# Tuning a nanobody against the UPF0235 protein glr3835

The target is glr3835, a UPF0235 family protein from Gloeobacterales. The sequence used here may be just one domain of it.

Target sequence: MRSPLPPMPDPEAFPPGAVSVDAGGITLTVWAQPRASCSEVVGWQQNAFKVRLAAPPVEGKANAECVALIAAFFGVPRRQVSLVQGQQGRHKKIRIEAPADLLLVALQKLS

The binder is a nanobody (VHH), numbered sequentially along its chain rather than by an antibody scheme.

Starting sequence: QVQLVESGGGLVQPGRSLRLSCAASGYDISDSILAWYRQAPGKQRELVASILPAGITAYADSVKGRFTISRDNGKNTVYLQMNSLKPEDTAVYYCNVGFSTYWGQGTQVTVSS

Structure prediction before any mutation:
């Protein structure tokens, strides 16, 4: 018998507009800093979920690296992570298709 | 097909320890978020502990300081070390790979004086 997952952290526990939740996962607003010395998740910084990307911001390379970095960080298959907004900017909306309760708990731990 | 097999449960007295194991097959856990859930009779299943590929862990408030989640990628296995067990920890324990809807039968933990 399958029961509902435990209550999830309230999206309001995160900076405004940073996390939205639906039945299939979350959408995370990421602030991406390109041309860094290495690619890494920084975490919550100044009301934004920040990542650093080694790739330059050209020809979608930074976008692809951002998606790959988020997928690896949360341990979900790359195909379940996509860029849904912000192709041309540093503020990117990244959709993650995975159980929201696990994602939100992990995000909250990083603050 | 992903299969998750939990083991290590049992009947123990309060204050004792148990170590649960979850062997995964059909799926490589190395790059996945992993979790333990539990369900007591008449209660909803609750998240107990989780661990990211990078090793960041999170715990339910009710088990912090007493339970430790870990993984052994070489054995494709996730563990839950449960110390200072209380009657309130009595439940069936299930492991889960982060995005999987697959659940095994779980392993029963009963803490009774």
């Amino acid at each position: 018998m399958r029961s509902p997952l435990p209550p999830m952290p309230d999206p309001e526990a995160f900076p405004p507009g940073a996390v939205s939740v639906d039945a299939g996962g979350i959408t995370l607003t990421v602030w991406a800093q390109p041309r860094a010395s290495c690619s890494e998740v920084v975490g919550w910084q100044q009301n934004a979920f920040k990542v650093r990307l080694a790739a330059p911001p050209v020809e979608g390379k930074a976008n692809a690296e951002c998606v790959a970095l988020i997928a690896a960080f949360f341990g979900v298959p790359r195909r379940q992570v996509s860029l849904v907004q912000g192709q041309q900017g540093r503020h990117k909306k990244i959709r993650i298709e995975a159980p929201a309760d696990l994602l939100l708990v992990a995000l909250q731990k990083l603050s | 097909q992903v299969q998750l097999v939990e083991s290590g449960g049992g009947l123990v007295q309060p204050g004792r320890s148990l170590r649960l194991s979850c062997a995964a097959s059909g799926y490589d856990i190395s790059d996945s978020i992993l979790a333990w859930y539990r369900q007591a009779p008449g209660k909803q299943r609750e998240l107990v502990a989780s661990i990211l590929p990078a090793g960041i862990t999170a715990y339910a408030d009710s088990v912090k300081g007493r339970f430790t989640i870990s993984r052994d990628n070489g054995k494709n296995t996730v563990y839950l070390q449960m110390n200072s067990l209380k009657p309130e920890d009595t439940a069936v324990y299930y492991c889960n790979v982060g995005f999987s809807t697959y659940w095994g039968q779980g392993t029963q933990v009963t803490v009774s004086s």

The site on the target has two main parts. One is a helix ending in A72, F73 and F74, followed by a loop through G75, V76, P77 and Q80. The other runs from the loop residues A98 and P99 into a helix carrying D101, L102, V105, A106, K109 and L110. A proline-rich stretch near the N-terminus lies alongside.

In the starting design, the binder's I33, A35, Y37 and L47 gather around the target's L102. Its CDR2 meets target F73, F74, G75, A106 and K109, while F99 in its CDR3 rests on target V76, P77 and A98. All structures and outcomes here are computed, and none has been checked by experiment.

## 1. I33->M

Relative to the starting design, I33->M in CDR1 is likely beneficial for binding. The isoleucine packs only against the target's L102. Methionine keeps that contact and reaches target F74, and its backbone now forms a hydrogen bond with the backbone of target G75. Isoleucine branches right next to the main chain, so removing that branch may let the two backbones meet. The substitution is kept.

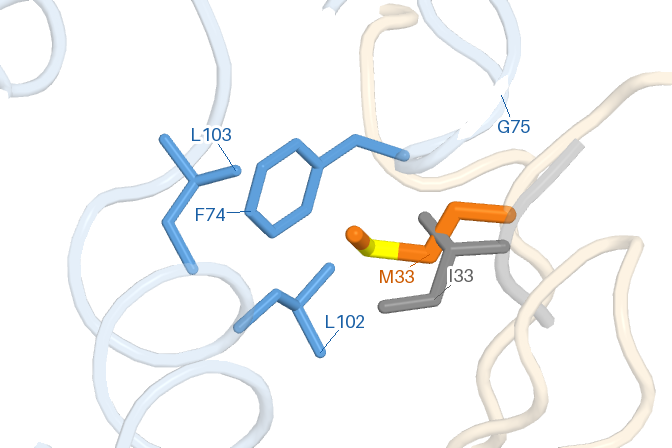
I33->M beside target F74, G75, L102 and L103, with the old side chain in gray, the new one in orange and the target's residues in blue. In every panel, a dashed line is a polar contact in that particular model; a bond that most other predictions lack is treated as absent in the text.

## 2. F99->A

Set against the best design so far, F99->A in CDR3 is predicted to bind far better. The phenylalanine lies across the target's G75, V76, P77 and Q80, whereas alanine only grazes V76, Q80, A98, P99 and L102. More contact is not always better: the ring may have been propping the binder away from a closer fit. Alanine is carried forward.

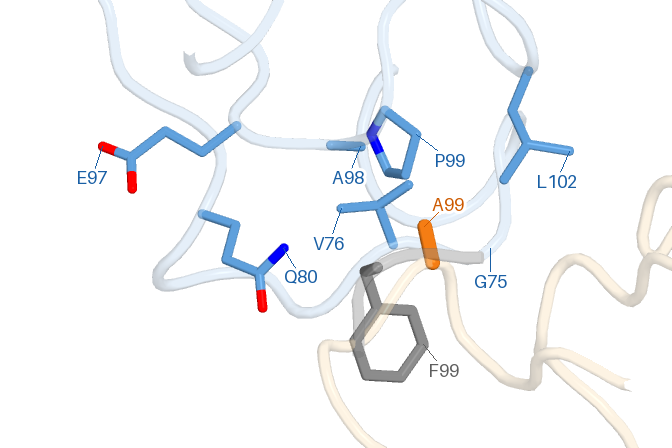
F99->A with target G75, V76, Q80, E97, A98, P99 and L102.

## 3. T101->E

Next comes T101->E in CDR3, which leaves predicted binding about the same. Neither the threonine nor the glutamate makes a lasting contact with the target, so the new charge has no evident partner to attract or repel. The binder's A99 picks up packing against target A98, to no clear benefit. Threonine stays.

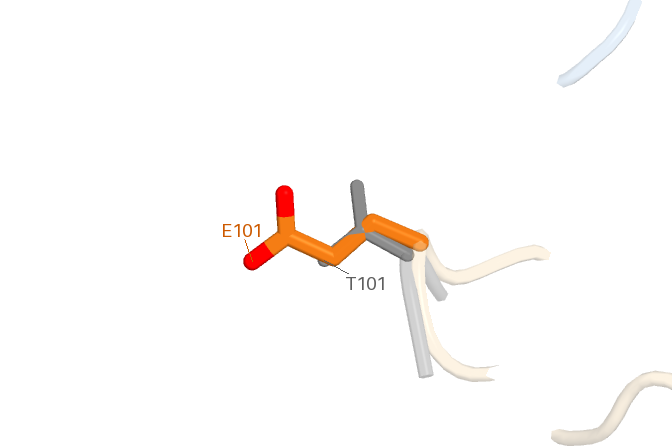
T101->E, with no target residue close enough to be drawn.

## 4. G98->K

Under G98->K, also in CDR3, modelled binding is far worse. The glycine just brushes the target's G75, V76 and P77. Lysine packs against V76 and P77, and the binder's A99 and S100 gain contacts with target V76 and P99, respectively. Despite these additions, a side chain here may crowd the target loop or cost CDR3 a backbone shape that suits glycine. The variant is dropped.

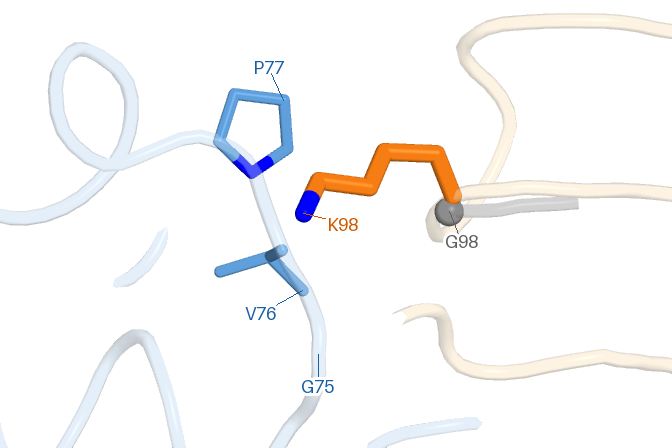
G98->K next to target G75, V76 and P77.

## 5. M33->L

Carrying M33->L, the binder is expected to bind about as well as the best design so far. Leucine retains the backbone hydrogen bond to target G75 and the packing on L102, while trading methionine's contact with F74 for one with G75. Both residues are hydrophobic and lack isoleucine's early branch, which suggests that this shape matters more than reaching F74. Methionine remains in place.

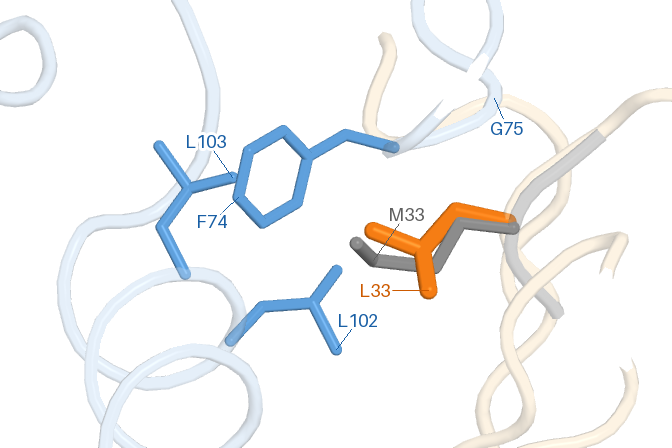
M33->L among target F74, G75, L102 and L103.

## 6. N96->D

From what the model says, N96->D in CDR3 likely weakens binding. Asparagine and aspartate both make only glancing contact with the target's L102, and the binder's A99 gains packing on target A98. The contacts do not explain the loss, though a negative charge beside a hydrophobic leucine could be costly. Asparagine is retained.

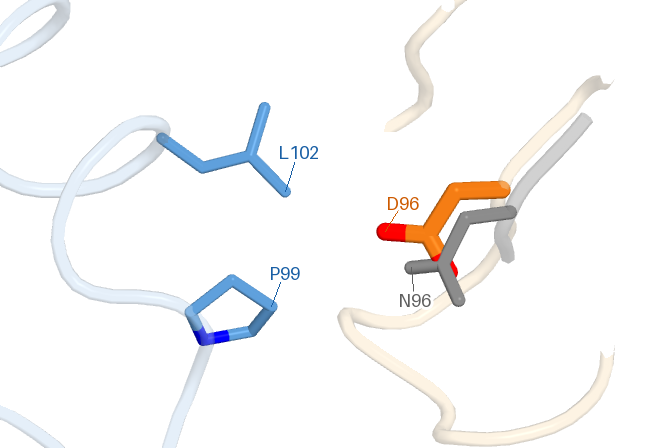
N96->D near target P99 and L102.

## 7. D31->E

D31->E in CDR1 is likely neutral for binding. Either acid barely reaches the target's G75, and the binder's A99 again gains a contact with target A98. Lengthening a side chain at the edge of the interface, with its charge unchanged, seems to give the target nothing new. The substitution is not adopted.

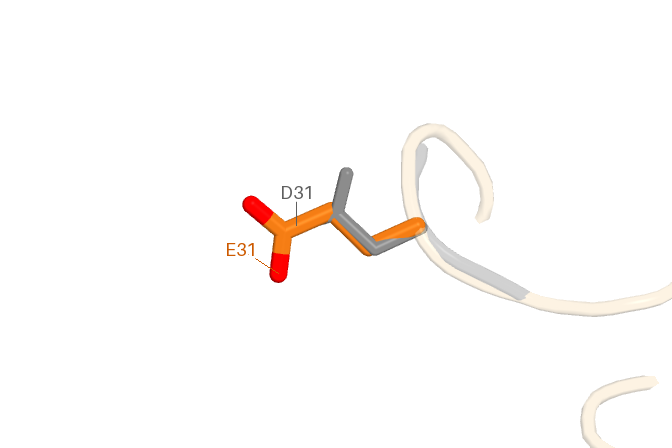
D31->E, with no target residue near enough to appear.

## 8. P53->H

Compared with the best design so far, P53->H in CDR2 comes out worse in the prediction. Proline packs against the target's F74 and G75, while histidine only skims A72, F73, F74, G75 and L110. The binder's neighboring L52 also leaves target F73 and F74 for V105 and K109. Proline's compact, rigid ring probably holds CDR2 against the end of this helix in a way histidine cannot. Proline stays.

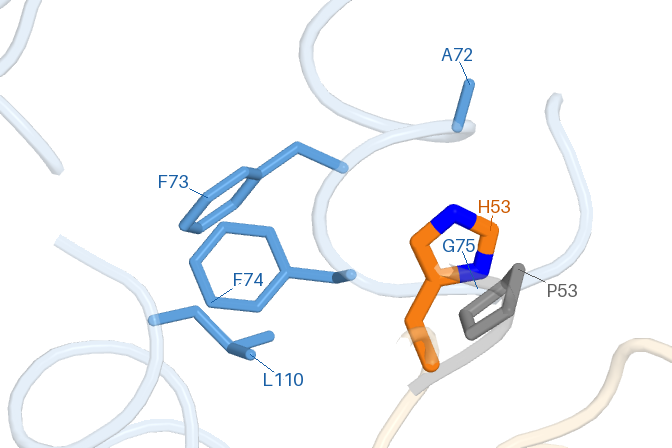
P53->H with target A72, F73, F74, G75 and L110.

## 9. S32->T

This variant tests S32->T in CDR1, and computed binding is essentially unaffected. Serine and threonine each touch the target's G75 only lightly, so the extra methyl group appears to find nothing to pack against. The binder's L47 loses its contact with target D101 at no apparent cost. The design keeps serine.

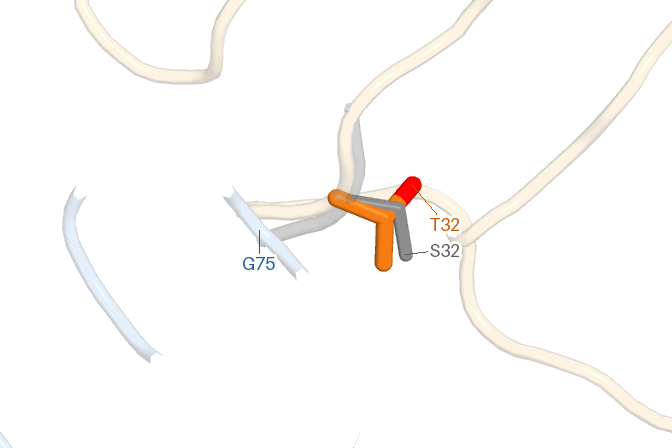
S32->T beside target G75.

## 10. S100->G

With S100->G in CDR3, predicted binding is better. Serine has no steady contact with the target, and glycine comes just within reach of target P99 and L102. Its neighbors gain more: the binder's A99 now packs on target V76, and its T101 forms a hydrogen bond with target Q80. Glycine's flexibility may allow the whole loop to settle closer. It joins M33 and A99 in the best design so far.

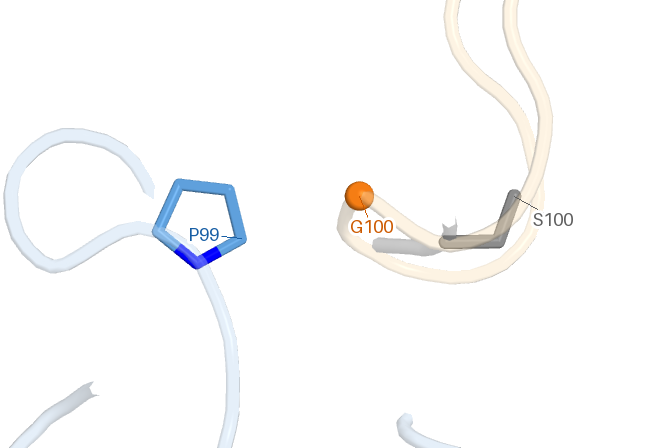
S100->G near target P99.

## 11. A99->T

Once it carries A99->T, the binder is predicted to be far weaker. Alanine packs on the target's V76, and threonine adds target A98, while the binder's I56 gains target F73. However, the binder loses M33's packing on target G75, A58's packing on K109 and T101's hydrogen bond to Q80. Such scattered changes suggest that even a modestly larger side chain shifts how the nanobody sits. Alanine is retained.

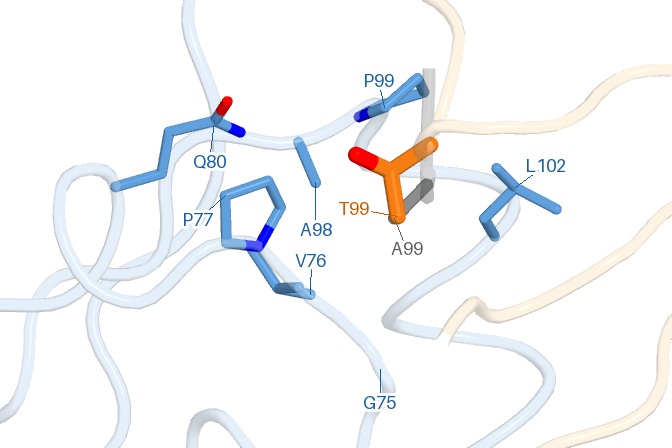
A99->T with target G75, V76, P77, Q80, A98, P99 and L102.

## 12. A35->D

According to the model, A35->D in CDR1 likely diminishes binding by a large margin. Alanine makes slight contact with the target's L102, whereas aspartate presses against it. That probably buries a charge against a hydrocarbon side chain, which cannot replace the water the charge gives up. The binder's I56 gains target L110, but M33 and Y37 lose their packing on target G75 and D101, respectively. The variant is set aside.

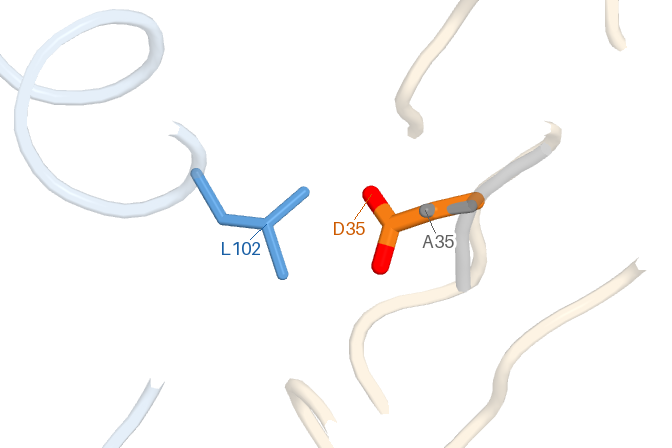
A35->D against target L102.

## 13. L52->A

Relative to the best design so far, L52->A in CDR2 is likely very detrimental to binding. Leucine packs against the target's F73, F74 and A106, bridging the two helices, and alanine holds on to none of them. The binder's P53 also loses target F74, although I56 gains target K109. Shortening the side chain presumably leaves a hydrophobic patch uncovered. Leucine stays.

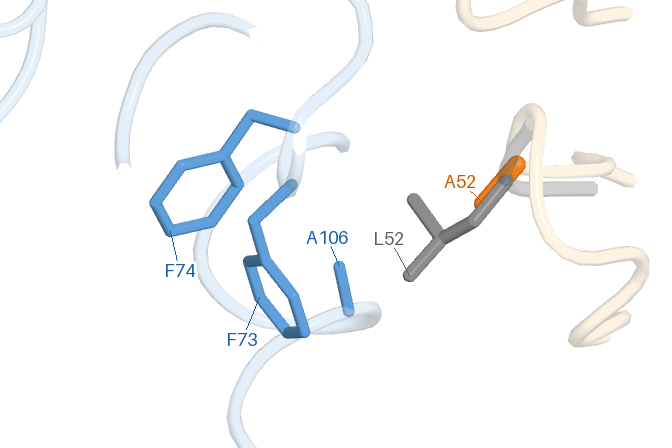
L52->A facing target F73, F74 and A106.

## 14. P53->L

In the modelled comparison, P53->L comes out far worse. Leucine packs on the target's F74 and G75 just as proline does, but its surroundings change. The binder's M33 loses both its packing and its backbone hydrogen bond with target G75, and L52 gives up target F74 for K109. As with histidine, a bigger residue without proline's backbone restraint seems to displace its neighbors, so hydrophobicity alone is not enough. Proline is kept.

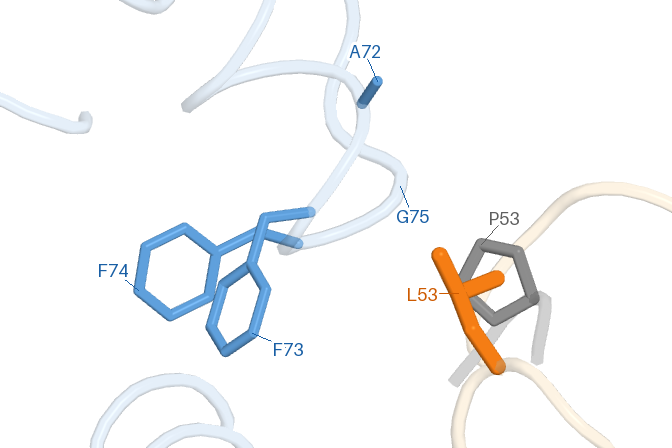
P53->L with target A72, F73, F74 and G75.

## 15. A99->F

Here A99->F restores the starting residue, now beside G100, and predicted binding falls sharply. Phenylalanine adds the target's G75 to alanine's contact with V76. As with threonine, though, the binder loses M33's packing on target G75, A58's packing on K109 and T101's hydrogen bond to Q80. The neighboring glycine apparently does not make room for bulk at this position. Alanine remains.

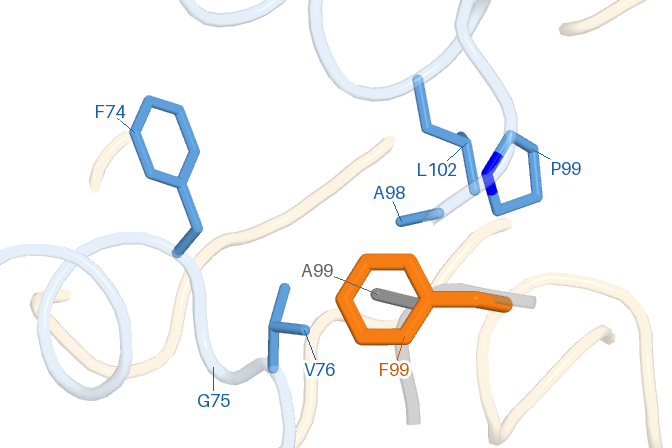
A99->F among target F74, G75, V76, A98, P99 and L102.

## 16. G98->I

Under G98->I, binding is expected to be worse. Glycine lightly touches the target's G75 and P77. Isoleucine packs on P77, and the binder's E46 gains target P6, but the same contacts from M33, A58 and T101 disappear as in the previous variant. Since both a charged and a hydrophobic replacement fare poorly, the likely problem is having a sizable side chain here at all. Glycine stays.

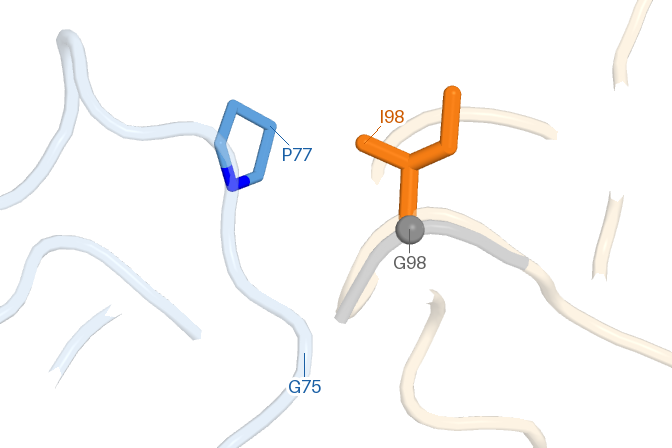
G98->I beside target G75 and P77.

## 17. T101->G

Carrying T101->G, the binder is about unchanged in predicted binding. Threonine's hydrogen bond to the target's Q80 disappears, glycine makes no steady contact, and the binder's A58 loses target K109. Both contacts therefore look dispensable, and the hydrogen bond is unlikely to be the main reason S100->G helped. The substitution is not carried forward.

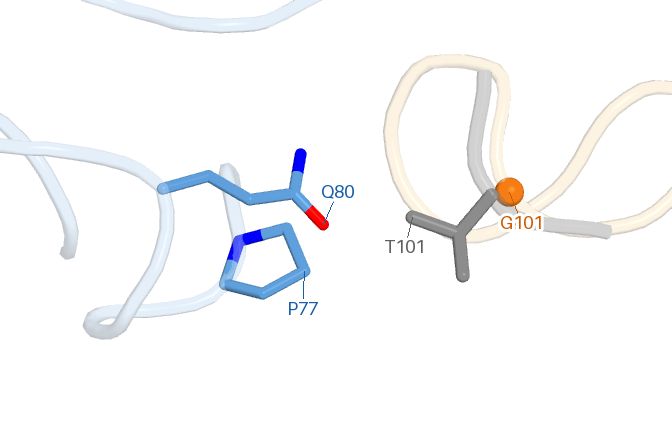
T101->G near target P77 and Q80.

## 18. T57->A

The model suggests that T57->A in CDR2 has little effect on binding. Both residues only graze the target's K109, so threonine's hydroxyl and methyl groups appear to contribute little. The binder's L52 loses target A106 and its T101 loses the hydrogen bond to Q80, without a clear penalty. Threonine is left in place.

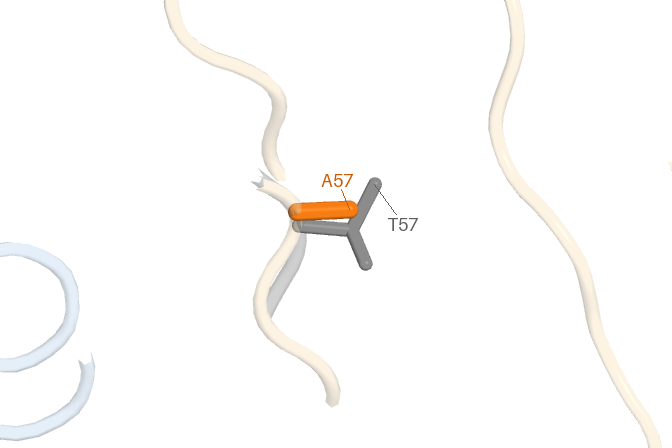
T57->A, with no target residue within drawing range.

## The final design

The best design overall comes from variant 10 and carries I33->M/F99->A/S100->G. It is predicted to bind far better than the starting nanobody, and its interface is modelled with confidence.

Final sequence: QVQLVESGGGLVQPGRSLRLSCAASGYDISDSMLAWYRQAPGKQRELVASILPAGITAYADSVKGRFTISRDNGKNTVYLQMNSLKPEDTAVYYCNVGAGTYWGQGTQVTVSS

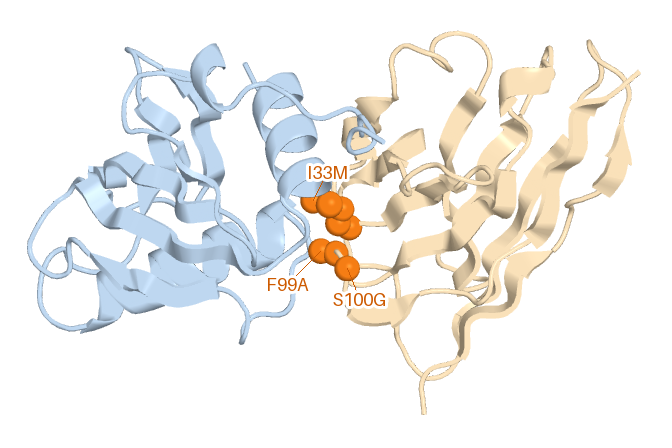
The whole final complex, with the target in pale blue, the binder in pale orange and the side chains that differ from the start as orange spheres.

## What this target wants from a binder

The predictions favor a close hydrophobic fit around the target's F73, F74 and L102. Binder position 33 does best with methionine or leucine, both of which pack on L102 while the backbone hydrogen bonds to target G75. In CDR2, the favored pair is a leucine at 52 to cover the target's phenylalanines and a proline at 53 against F74 and G75. The binder's Y37, L47 and A58 complete the contact along the target helix from D101 to K109, though they were never varied.

In CDR3, the predictions favor small residues: glycine at 98, alanine at 99 and glycine at 100, which seem to let the loop lie close to the target's V76. Binder positions 31, 32, 57 and 101 tolerate the substitutions tried but gain nothing clear from them.

The changes to avoid, on this computed evidence, are added bulk at binder positions 98 and 99, replacing P53, shortening L52, and placing an acid at 35 or 96 beside the target's L102. Several of these add contacts and still lower predicted binding, so a new side chain is best judged by what it does to the whole interface.